# Reading a nanobody interface on PncC

The starting design is a 123-residue nanobody that sits against helices and an adjoining strand of the bacterial nicotinamide-nucleotide amidohydrolase PncC. All structures and binding outcomes here are computed predictions, not measurements.

Target sequence: MPSLKQMASPIGGLLKERGQTVSVSESATGGLISAALLSLPGASTYFVGGATVYTQIARRGILRFNDAQVQMQGSTEQYATLAAATIREILGTDWAIGESGAAGPGGNRYGNPAGYVALAVVGPSSATRVLQTDNDDREKNMWIFAQFALELLYDTVRES

Starting design: EVQLVESGGGLVQPGGSLRLSCAASGFTFSDYGMSWVRQAPGKGLEWIGRIFKFGAAIYNPSLESLVTISRDNSKNTLYLQMNSLRAEDTATYYCARPPRLGDANNRLDADYWGQGTTVTVSS

Predicted structure:
């Protein structure tokens, strides 16, 4: 498993080079995406902030979702996109990541088995991805989800 | 021209260990996830696992305790470490490059394949 610094070095370098900023809405990753992004010296140049939005209460209190948005099905590309777009607007960043999944050992209430994650990147361009790890180890999945999110961000920013 | 060349196969005793390598050329190795796949004699392809471009890996659950996938982007090389080998691990082992924008959940989807290296586990 790569370190926080190893996961973030490619995207941190690219964002610094371009003078662009990023924010993060995390759920199953628990803050690991944000931790990776801030693990590099000088991270305040590109990383504005992140939030762990784990419950419907957090959706309302942190992301300021209305009733329909609070009820939206998690672990979907649509939800991840909304979460990314919302944190991007709140923090005024060029880019944002949204993440929602089931780290395990059980599946989520939406019927997804453990190891499933939906990711979104929004900004000057946008992308989504889903991944099924076929693993029910909660901590392993949290780390894999975080790396996959940073890869999506890197690919999306590089190709913009 | 994209090329993937496996090496490190051979005869190994049960309980032994082996490290396979896959040398990649003709593309920017660090831009791609990579996969290991094996085929036992007379059987279909079995996905072993995939390593993402930044080094996390996912595995076939039935094999996860036996294998470790790693990569060295500075050497354009993919590795498969195999431990506690059994007779049923006798197979031809292939490295493969999945499509960069393809469905990561389609385990056997790949643009390019190596020629394979044969591992025989026998007394």
């Amino acid at each position: 498993m790569p370190s926080l610094k190893q996961m973030a070095s490619p995207i941190g370098g690219l964002l610094k080079e371009r003078g662009q900023t990023v924010s993060v809405s995390e759920s199953a990753t628990g803050g690991l995406i944000s931790a990776a992004l801030l693990s590099l010296p000088g991270a305040s140049t590109y990383f504005v902030g992140g939030a762990t939005v784990y419950t419907q209460i957090a959706r309302r209190g942190i992301l300021r979702f209305n009733d329909a948005q609070v009820q939206m099905q998690g672990s979907t590309e649509q939800y991840a996109t909304l979460a990314a777009a919302t944190i991007r607007e709140i923090l005024g960043t060029d880019w944002a990541i949204g993440e929602s999944g089931a780290a395990g050992p059980g599946g989520n209430r939406y019927g997804n088995p453990a190891g499933y994650v939906a990711l979104a990147v929004v900004g000057p361009s946008s992308a989504t991805r889903v991944l099924q790890t076929d693993n029910d180890d909660r901590e392993k999945n949290m780390w894999i989800f975080a790396q996959f999110a940073l890869e999506l961000l890197y690919d999306t920013v590089r190709e913009s | 021209e994209v090329q993937l060349v496996e090496s490190g196969g051979g005869l190994v005793q049960p309980g032994g260990s082996l490290r396979l390598s896959c040398a990649a050329s003709g593309f920017t190795f660090s831009d791609y996830g990579m996969s290991w796949v094996r085929q036992a004699p007379g059987k279909g392809l079995e996905w072993i696992g995939r390593i993402f471009k930044f080094g996390a890996a996912i595995y076939n659950p039935s094999l996860e305790s036996l294998v470790t996938i790693s990569r060295d982007n500075s050497k354009n090389t993919l590795y498969l470490q195999m431990n506690s080998l059994r007779a049923e691990d006798t197979a031809t082992y292939y490295c493969a490059r999945p499509p960069r924008l393809g469905d990561a959940n389609n385990r056997l989807d790949a643009d390019y394949w190596g020629q394979g290296t044969t591992v025989t586990v026998s007394s």

Numbering runs sequentially along each chain, without an antibody scheme. In the binder's CDR2, F52 rests on target L131, F148 and E151, F54 on target P10, Q147, E151 and Y154, and I58 on target T133 and I144. In CDR3, N105 and R107 hydrogen-bond to the backbone of target Q132.

Salt bridges join binder D31, K53, E64, R100 and R107 to target R158, D155, K140, E159 and D134, respectively. Each round makes replacements in the reference, the best design so far, beginning with this one.

## Round 1: A56G/R100I/L101F

A56G/R100I/L101F is predicted to render the binder more potent at binding the target. R100 pairs with target E159 but lies near the like-charged R158. I100 instead rests against target D155 and makes a backbone hydrogen bond to R129. Where L101 only grazes target R129, F101 covers D155 and E159. G56 keeps alanine's backbone hydrogen bond to target Q147 but loses its packing there.

Less repulsion and more packing may explain the gain, though no replacement is isolated. This variant becomes the reference.

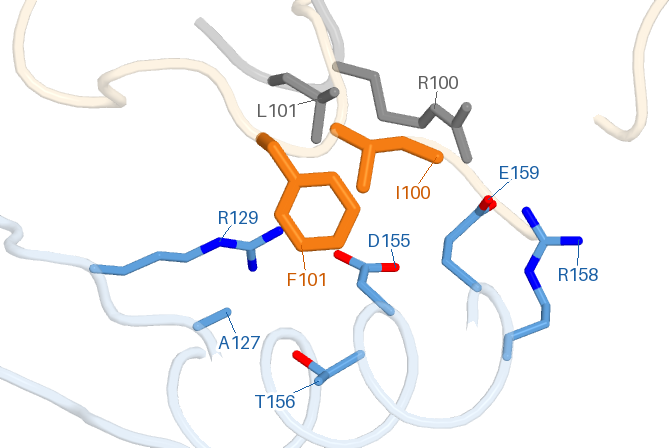
R100I and L101F near target R129, D155, R158 and E159, with old side chains gray, new ones orange and target residues blue. The close-ups each come from a single predicted structure, whose polar contacts are dashed; the text counts only contacts that most of the models share.

## Round 2: K53L/P98I

With K53L/P98I in place, predicted binding is stronger than for the reference. K53 forms salt bridges with target E151 and D155, whereas L53 lies against P10 and Y154, whose rings suit a nonpolar side chain. Binder R50 now pairs with target E151, perhaps compensating for the lysine. Neither proline nor isoleucine at binder position 98 touches the target consistently, so contacts reveal no role for that change. Both replacements carry forward.

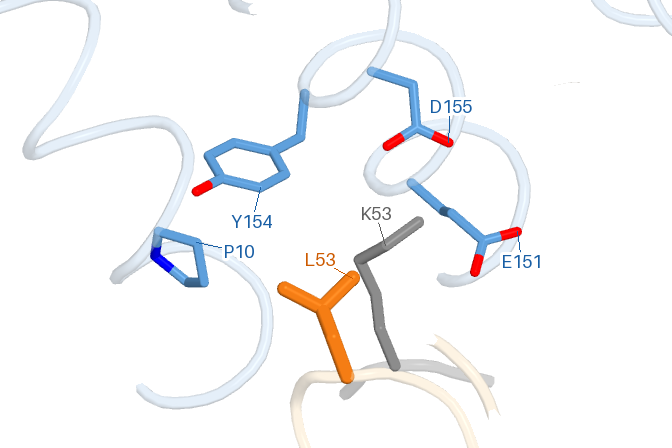
K53L beside target P10, E151, Y154 and D155.

## Round 3: D31F/G102W

Next to the reference, the D31F/G102W variant is predicted to bind far worse. F31 keeps a backbone hydrogen bond to target R158 but loses aspartate's salt bridge to it and hydrogen bond to Y154. Glycine 102 only skims target R129; tryptophan presses against R129 and F148, while binder N105 loses target L131 and Q132. Lost polar bonds or a crowded CDR3 could be responsible. The reference stands.

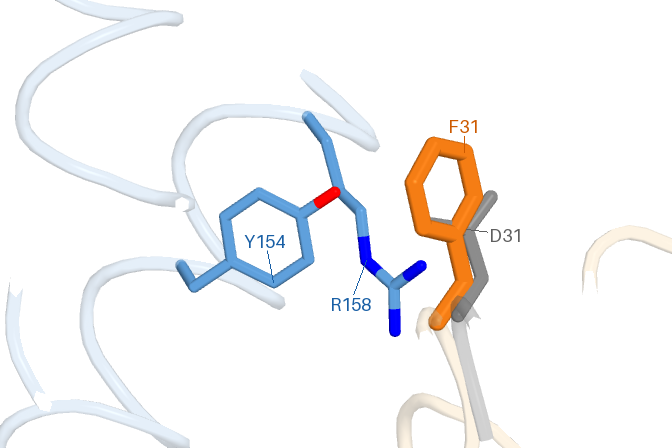
D31F beside target Y154 and R158.

## Round 4: R50F/F54R/F101R

R50F/F54R/F101R renders the binder far less potent in the prediction, with no reliable placement on the target. In the reference, R50 pairs with target E151, F54 meets target Q6, M7 and Q147, and F101 spans target L152, D155, T156 and E159. Removing a salt bridge while charging these packing positions is plausibly costly, and the variant is dropped.

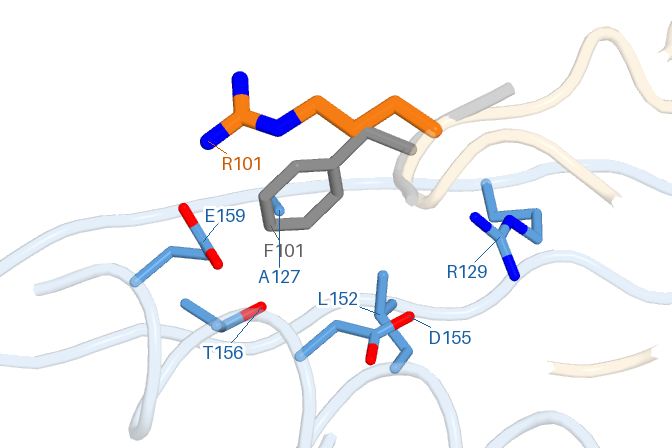
F101R laid onto the reference pose, near target L152, D155, T156 and E159.

## Round 5: F54M/A104G

With F54M/A104G in place, modelled binding is much weaker than for the reference, and the binder's position is uncertain. Flexible methionine may not reproduce the fit of the F54 ring against target Q6, M7 and Q147. Glycine also removes the methyl group of A104, a residue that leans on target R129. Neither replacement is kept.

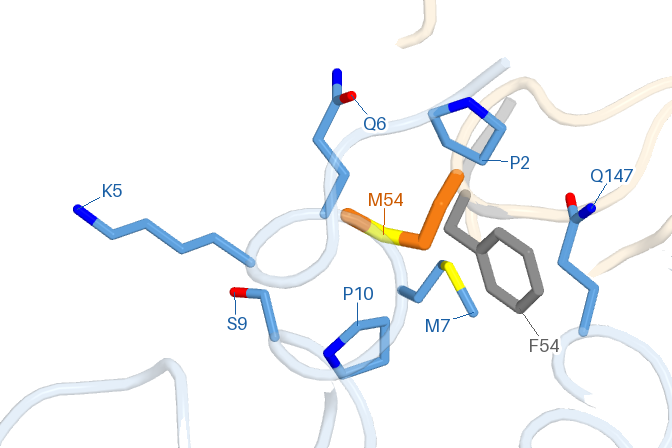
F54M laid onto the reference pose, near target Q6, M7, P10 and Q147.

## Round 6: F52Y/N105F

Compared with the reference, F52Y/N105F is expected to bind far worse. No dependable complex emerges, so only the old contacts offer clues. Tyrosine adds a hydroxyl where F52 fits among target Q147, F148 and E151. Phenylalanine removes the amide of N105, which hydrogen-bonds to the target's Q132 backbone. Either could hurt, and the reference is unchanged.

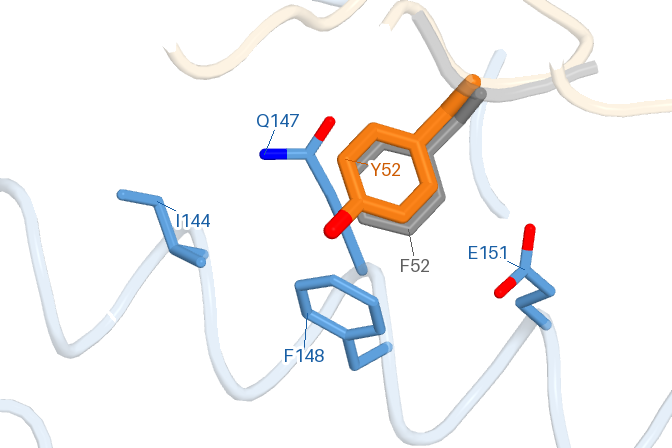
F52Y laid onto the reference pose, near target I144, Q147, F148 and E151.

## Round 7: R50S/F101Y

R50S/F101Y is predicted to make the binder much less potent. R50 lies against target F148 and pairs with E151, while the short S50 makes no lasting contact. Y101 retains only target E159 from the patch under F101. Binder F54 gains contact with target E151, but apparently this does not offset the losses. The variant is set aside.

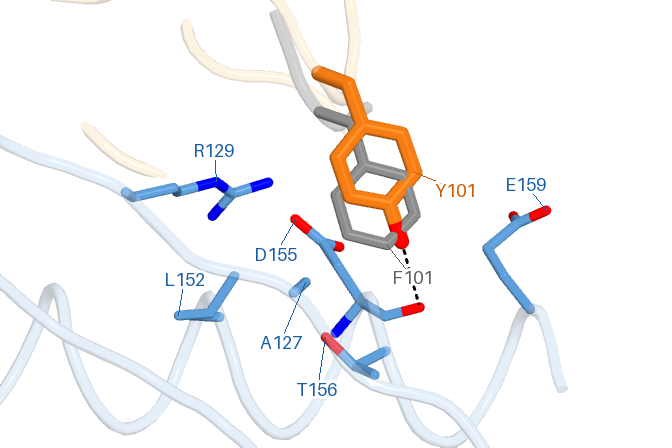
F101Y near target L152, D155, T156 and E159.

## Round 8: F54Y/R107P

With F54Y/R107P in place, computed binding is far weaker than for the reference, and the docking is unreliable. Proline cannot reproduce the salt bridge from R107 to target D134, and has no donor for the hydrogen bond to the Q132 backbone. The Y54 hydroxyl may also fit poorly near target M7. The reference stays.

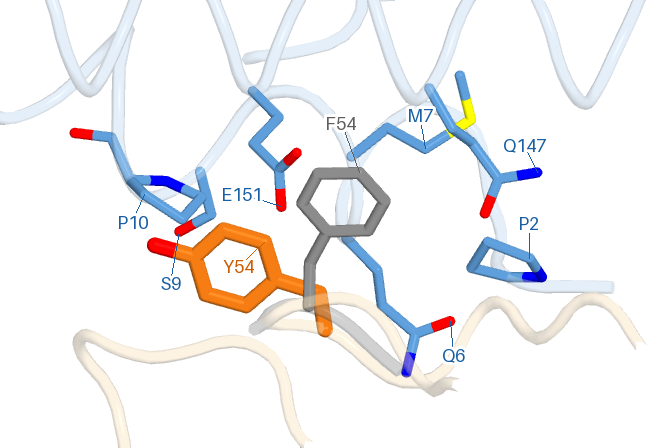
F54Y laid onto the reference pose, near target Q6, M7 and Q147.

## Round 9: F52P/G56K

Next to the reference, the F52P/G56K variant binds far worse in the prediction and finds no convincing position. Proline removes the ring that meets target F148 and restricts the CDR2 backbone. Lysine adds bulk and charge where G56 just brushes target P2 and Q147. Either might distort the loop, and neither is retained.

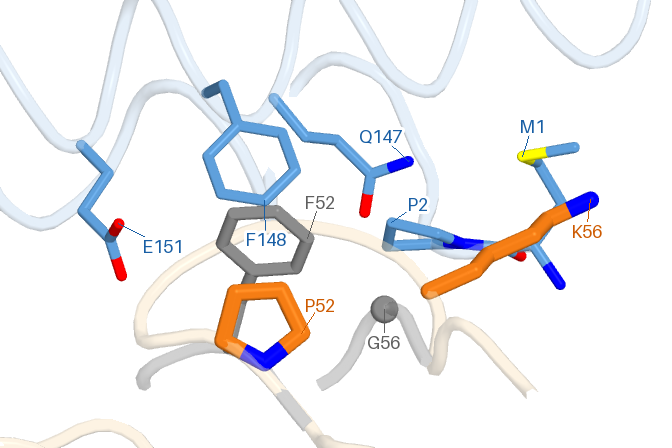
F52P and G56K laid onto the reference pose, near target P2, Q147, F148 and E151.

## Round 10: F52M/N105D/R107H

F52M/N105D/R107H leaves the binder with much lower predicted potency, and its new contacts cannot be trusted. M52 lacks a ring to lay against target F148. The D105 side chain cannot donate a hydrogen bond to the target's Q132 backbone, and the mostly neutral H107 is unlikely to pair with target D134. These possible costs cannot be separated. The reference holds.

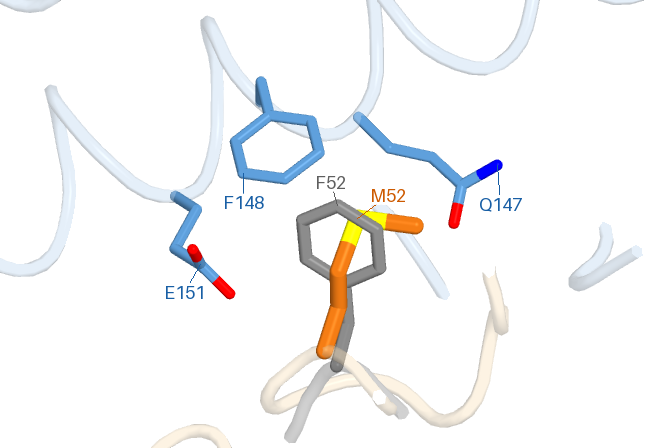
F52M beside target Q147, F148 and E151.

## Round 11: F101L/R107Y

With F101L/R107Y in place, predicted binding is stronger than for the reference. Restored to leucine, position 101 still covers target D155 and E159, giving up packing against L152 and T156 but adding backbone hydrogen bonds to R129 and D155. Binder G102 also bonds to target R129, and binder A104 reaches target L131.

Y107 keeps the hydrogen bond to the target's Q132 backbone without arginine's salt bridge to D134. Binder D31 loses its salt bridge to target R158 and hydrogen bond to Y154. A better-seated CDR3 may outweigh these losses. Leucine's contacts are much richer than in the starting design, a reminder that they depend on the surrounding sequence. This variant becomes the reference.

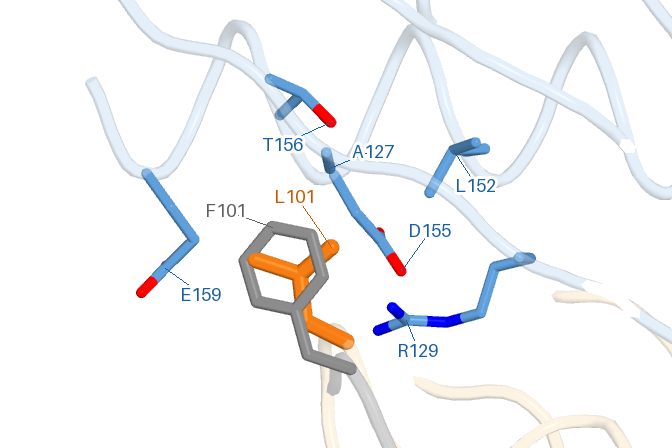
F101L near target R129, L152, D155 and E159.

## Round 12: L53K/Y107R

Against the new reference, L53K/Y107R is predicted to bind far worse. K53 regains salt bridges to target E151 and D155, as R107 does to target D134. However, lysine loses leucine's contact with target P10 and sits near the positive R158. Binder R50 and I58 also lose their packing against target F148. Exposed salt bridges compete with water, and here they may be worth less than the lost packing. Both reversions are discarded.

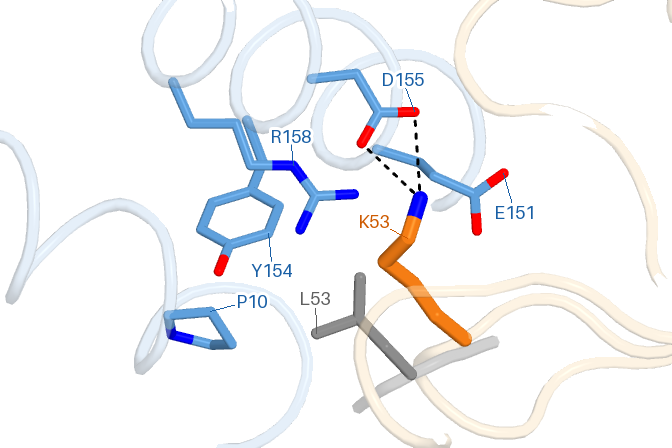
L53K beside target P10, E151, Y154, D155 and R158.

## Round 13: L101G/N105L

L101G/N105L is expected to render the binder less potent. G101 only skims target R129 and D155, losing leucine's packing and backbone bonds, and binder G102 no longer bonds to target R129. L105 touches target V130 and L131 but forfeits asparagine's hydrogen bond to Q132. CDR3 seems less well anchored, and the reference remains.

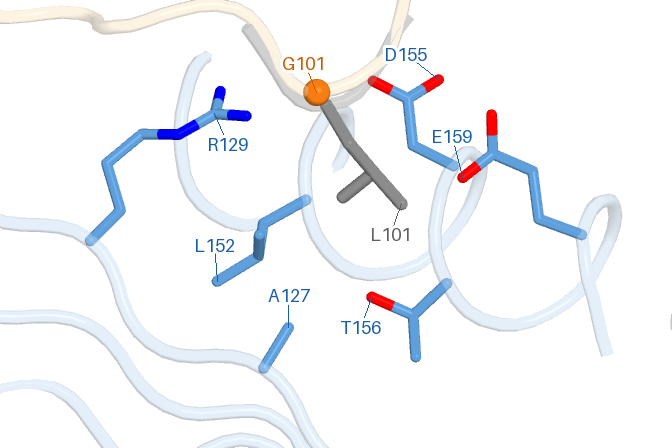
L101G near target R129, D155 and E159.

## Round 14: F52L/G56I

With F52L/G56I in place, modelled binding is much weaker than for the reference, with no trustworthy arrangement of the complex. Leucine is nonpolar but lacks the flat face that F52 offers target Q147, F148 and E151. Branched I56 may crowd target P2 and Q147, which glycine scarcely meets. The pair is dropped.

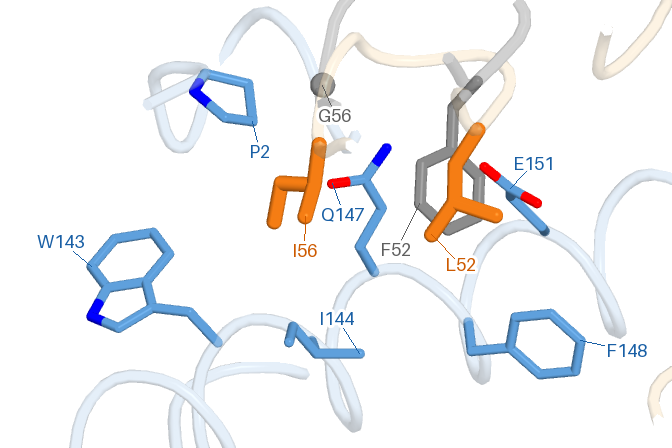
F52L and G56I near target P2, Q147, F148 and E151.

## Round 15: L53K/G102V

Next to the reference, the L53K/G102V variant is computed to bind far worse, and its placement is unresolved. Lysine brings charge to the site where L53 meets target P10 and Y154. Valine may disfavor the backbone shape that lets G102 hydrogen-bond to target R129. Neither carries forward.

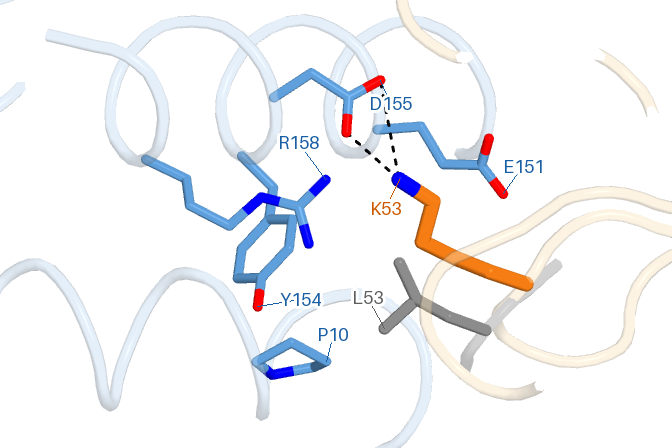
L53K near target P10, Y154, D155 and R158.

## Round 16: F54Y/G102E

F54Y/G102E makes the binder far less potent in the prediction, again without a reliable pose. Tyrosine adds a hydroxyl where F54 nestles among target P2, Q6, M7 and Q147. Glutamate could in principle pair with target R129, but G102 uses its backbone there, and a side chain may interfere. The reference stands.

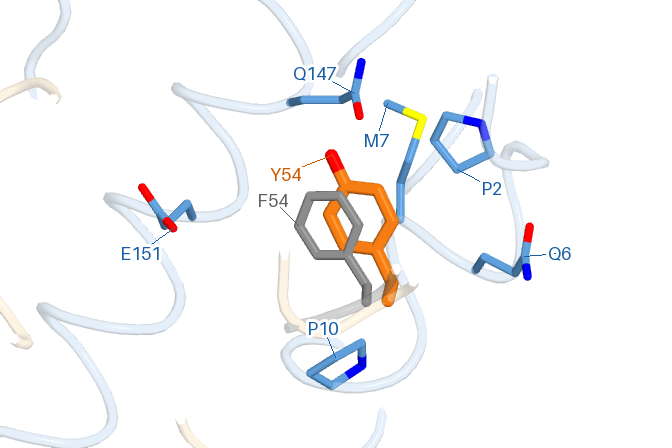
F54Y laid onto the reference pose, near target P2, Q6, M7 and Q147.

## Round 17: L53I/F54Y

With L53I/F54Y in place, predicted binding is far weaker than for the reference. The binder moves: I53 meets target E89 instead of P10 and Y154, and Y54 has no consistent partner. Both replacements are conservative, which suggests that this part of CDR2 depends on exact shape. They are not kept.

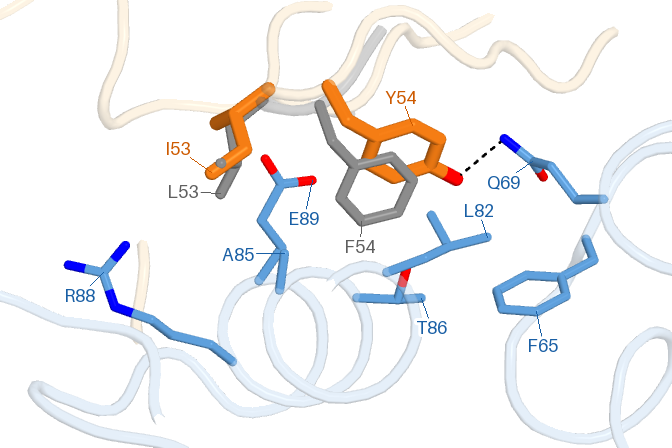
L53I and F54Y with the reference binder laid onto the new pose, near target A85, T86, R88 and E89.

## Round 18: F54Y/I100P/L101Y

Compared with the reference, F54Y/I100P/L101Y is expected to bind much worse. Y54 keeps phenylalanine's partners and adds a hydrogen bond to target Q147, while Y101 extends beyond leucine's patch to target A127 and L152. P100, however, largely loses isoleucine's hold on target D155, R158 and E159. The pose shifts, and binder D31 and G102 lose their backbone bonds to target R158 and R129, respectively. Proline may reshape CDR3, though its effect is not isolated. The reference is retained.

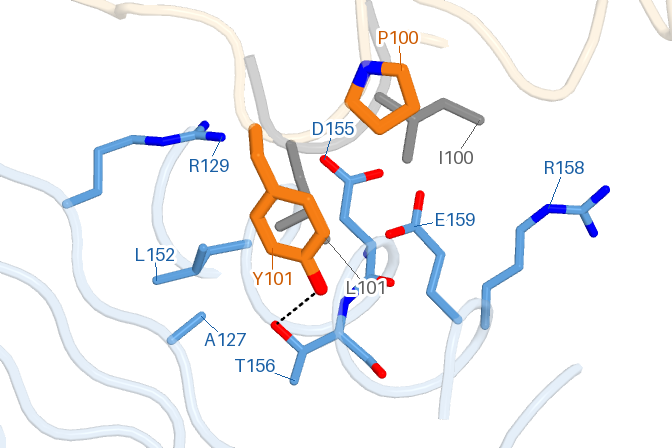
I100P and L101Y near target R129, L152, D155, R158 and E159.

## The resulting design: K53L/A56G/P98I/R100I/R107Y

The round 11 variant is the best overall. Its interface is modelled with confidence, and it is predicted to bind far better than the starting design.

Final design: EVQLVESGGGLVQPGGSLRLSCAASGFTFSDYGMSWVRQAPGKGLEWIGRIFLFGGAIYNPSLESLVTISRDNSKNTLYLQMNSLRAEDTATYYCARIPILGDANNYLDADYWGQGTTVTVSS

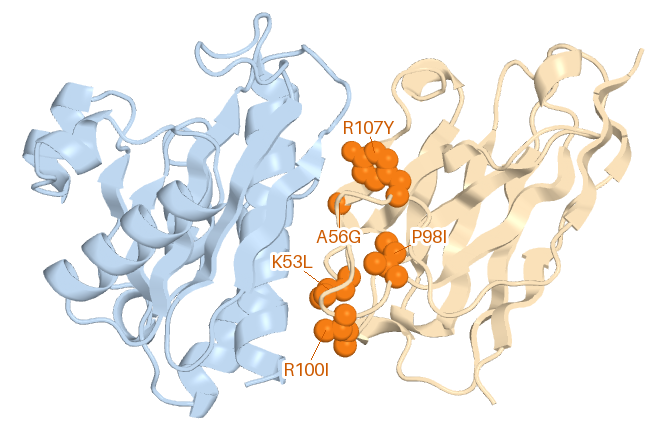
The whole final complex, with the target pale blue, the binder pale orange and side chains that differ from the start as orange spheres.

## What PncC wants from a binder

Every round combines replacements, so preferences at single positions are inferences. In CDR2, the predictions favor closely fitted nonpolar side chains: F52 against target Q147, F148 and E151, L53 against target P10 and Y154, and F54 against target P2, Q6, M7 and Q147. Binder I58 extends this surface to target I144 and F148, R50 supplies a positive partner for target E151, and position 56 stays small.

In CDR3, they favor aliphatic I100 and L101 along target D155 and E159, with G102 offering its backbone to target R129. Binder N105 and Y107 provide hydrogen bonds to the target's Q132 backbone.

The predictions argue against replacing binder F52 or F54, even conservatively, removing R50, or adding a side chain at 102. They also disfavor positive binder residues near target R158. An added salt bridge or larger ring appears to be a poor trade if it disturbs existing packing and backbone hydrogen bonds.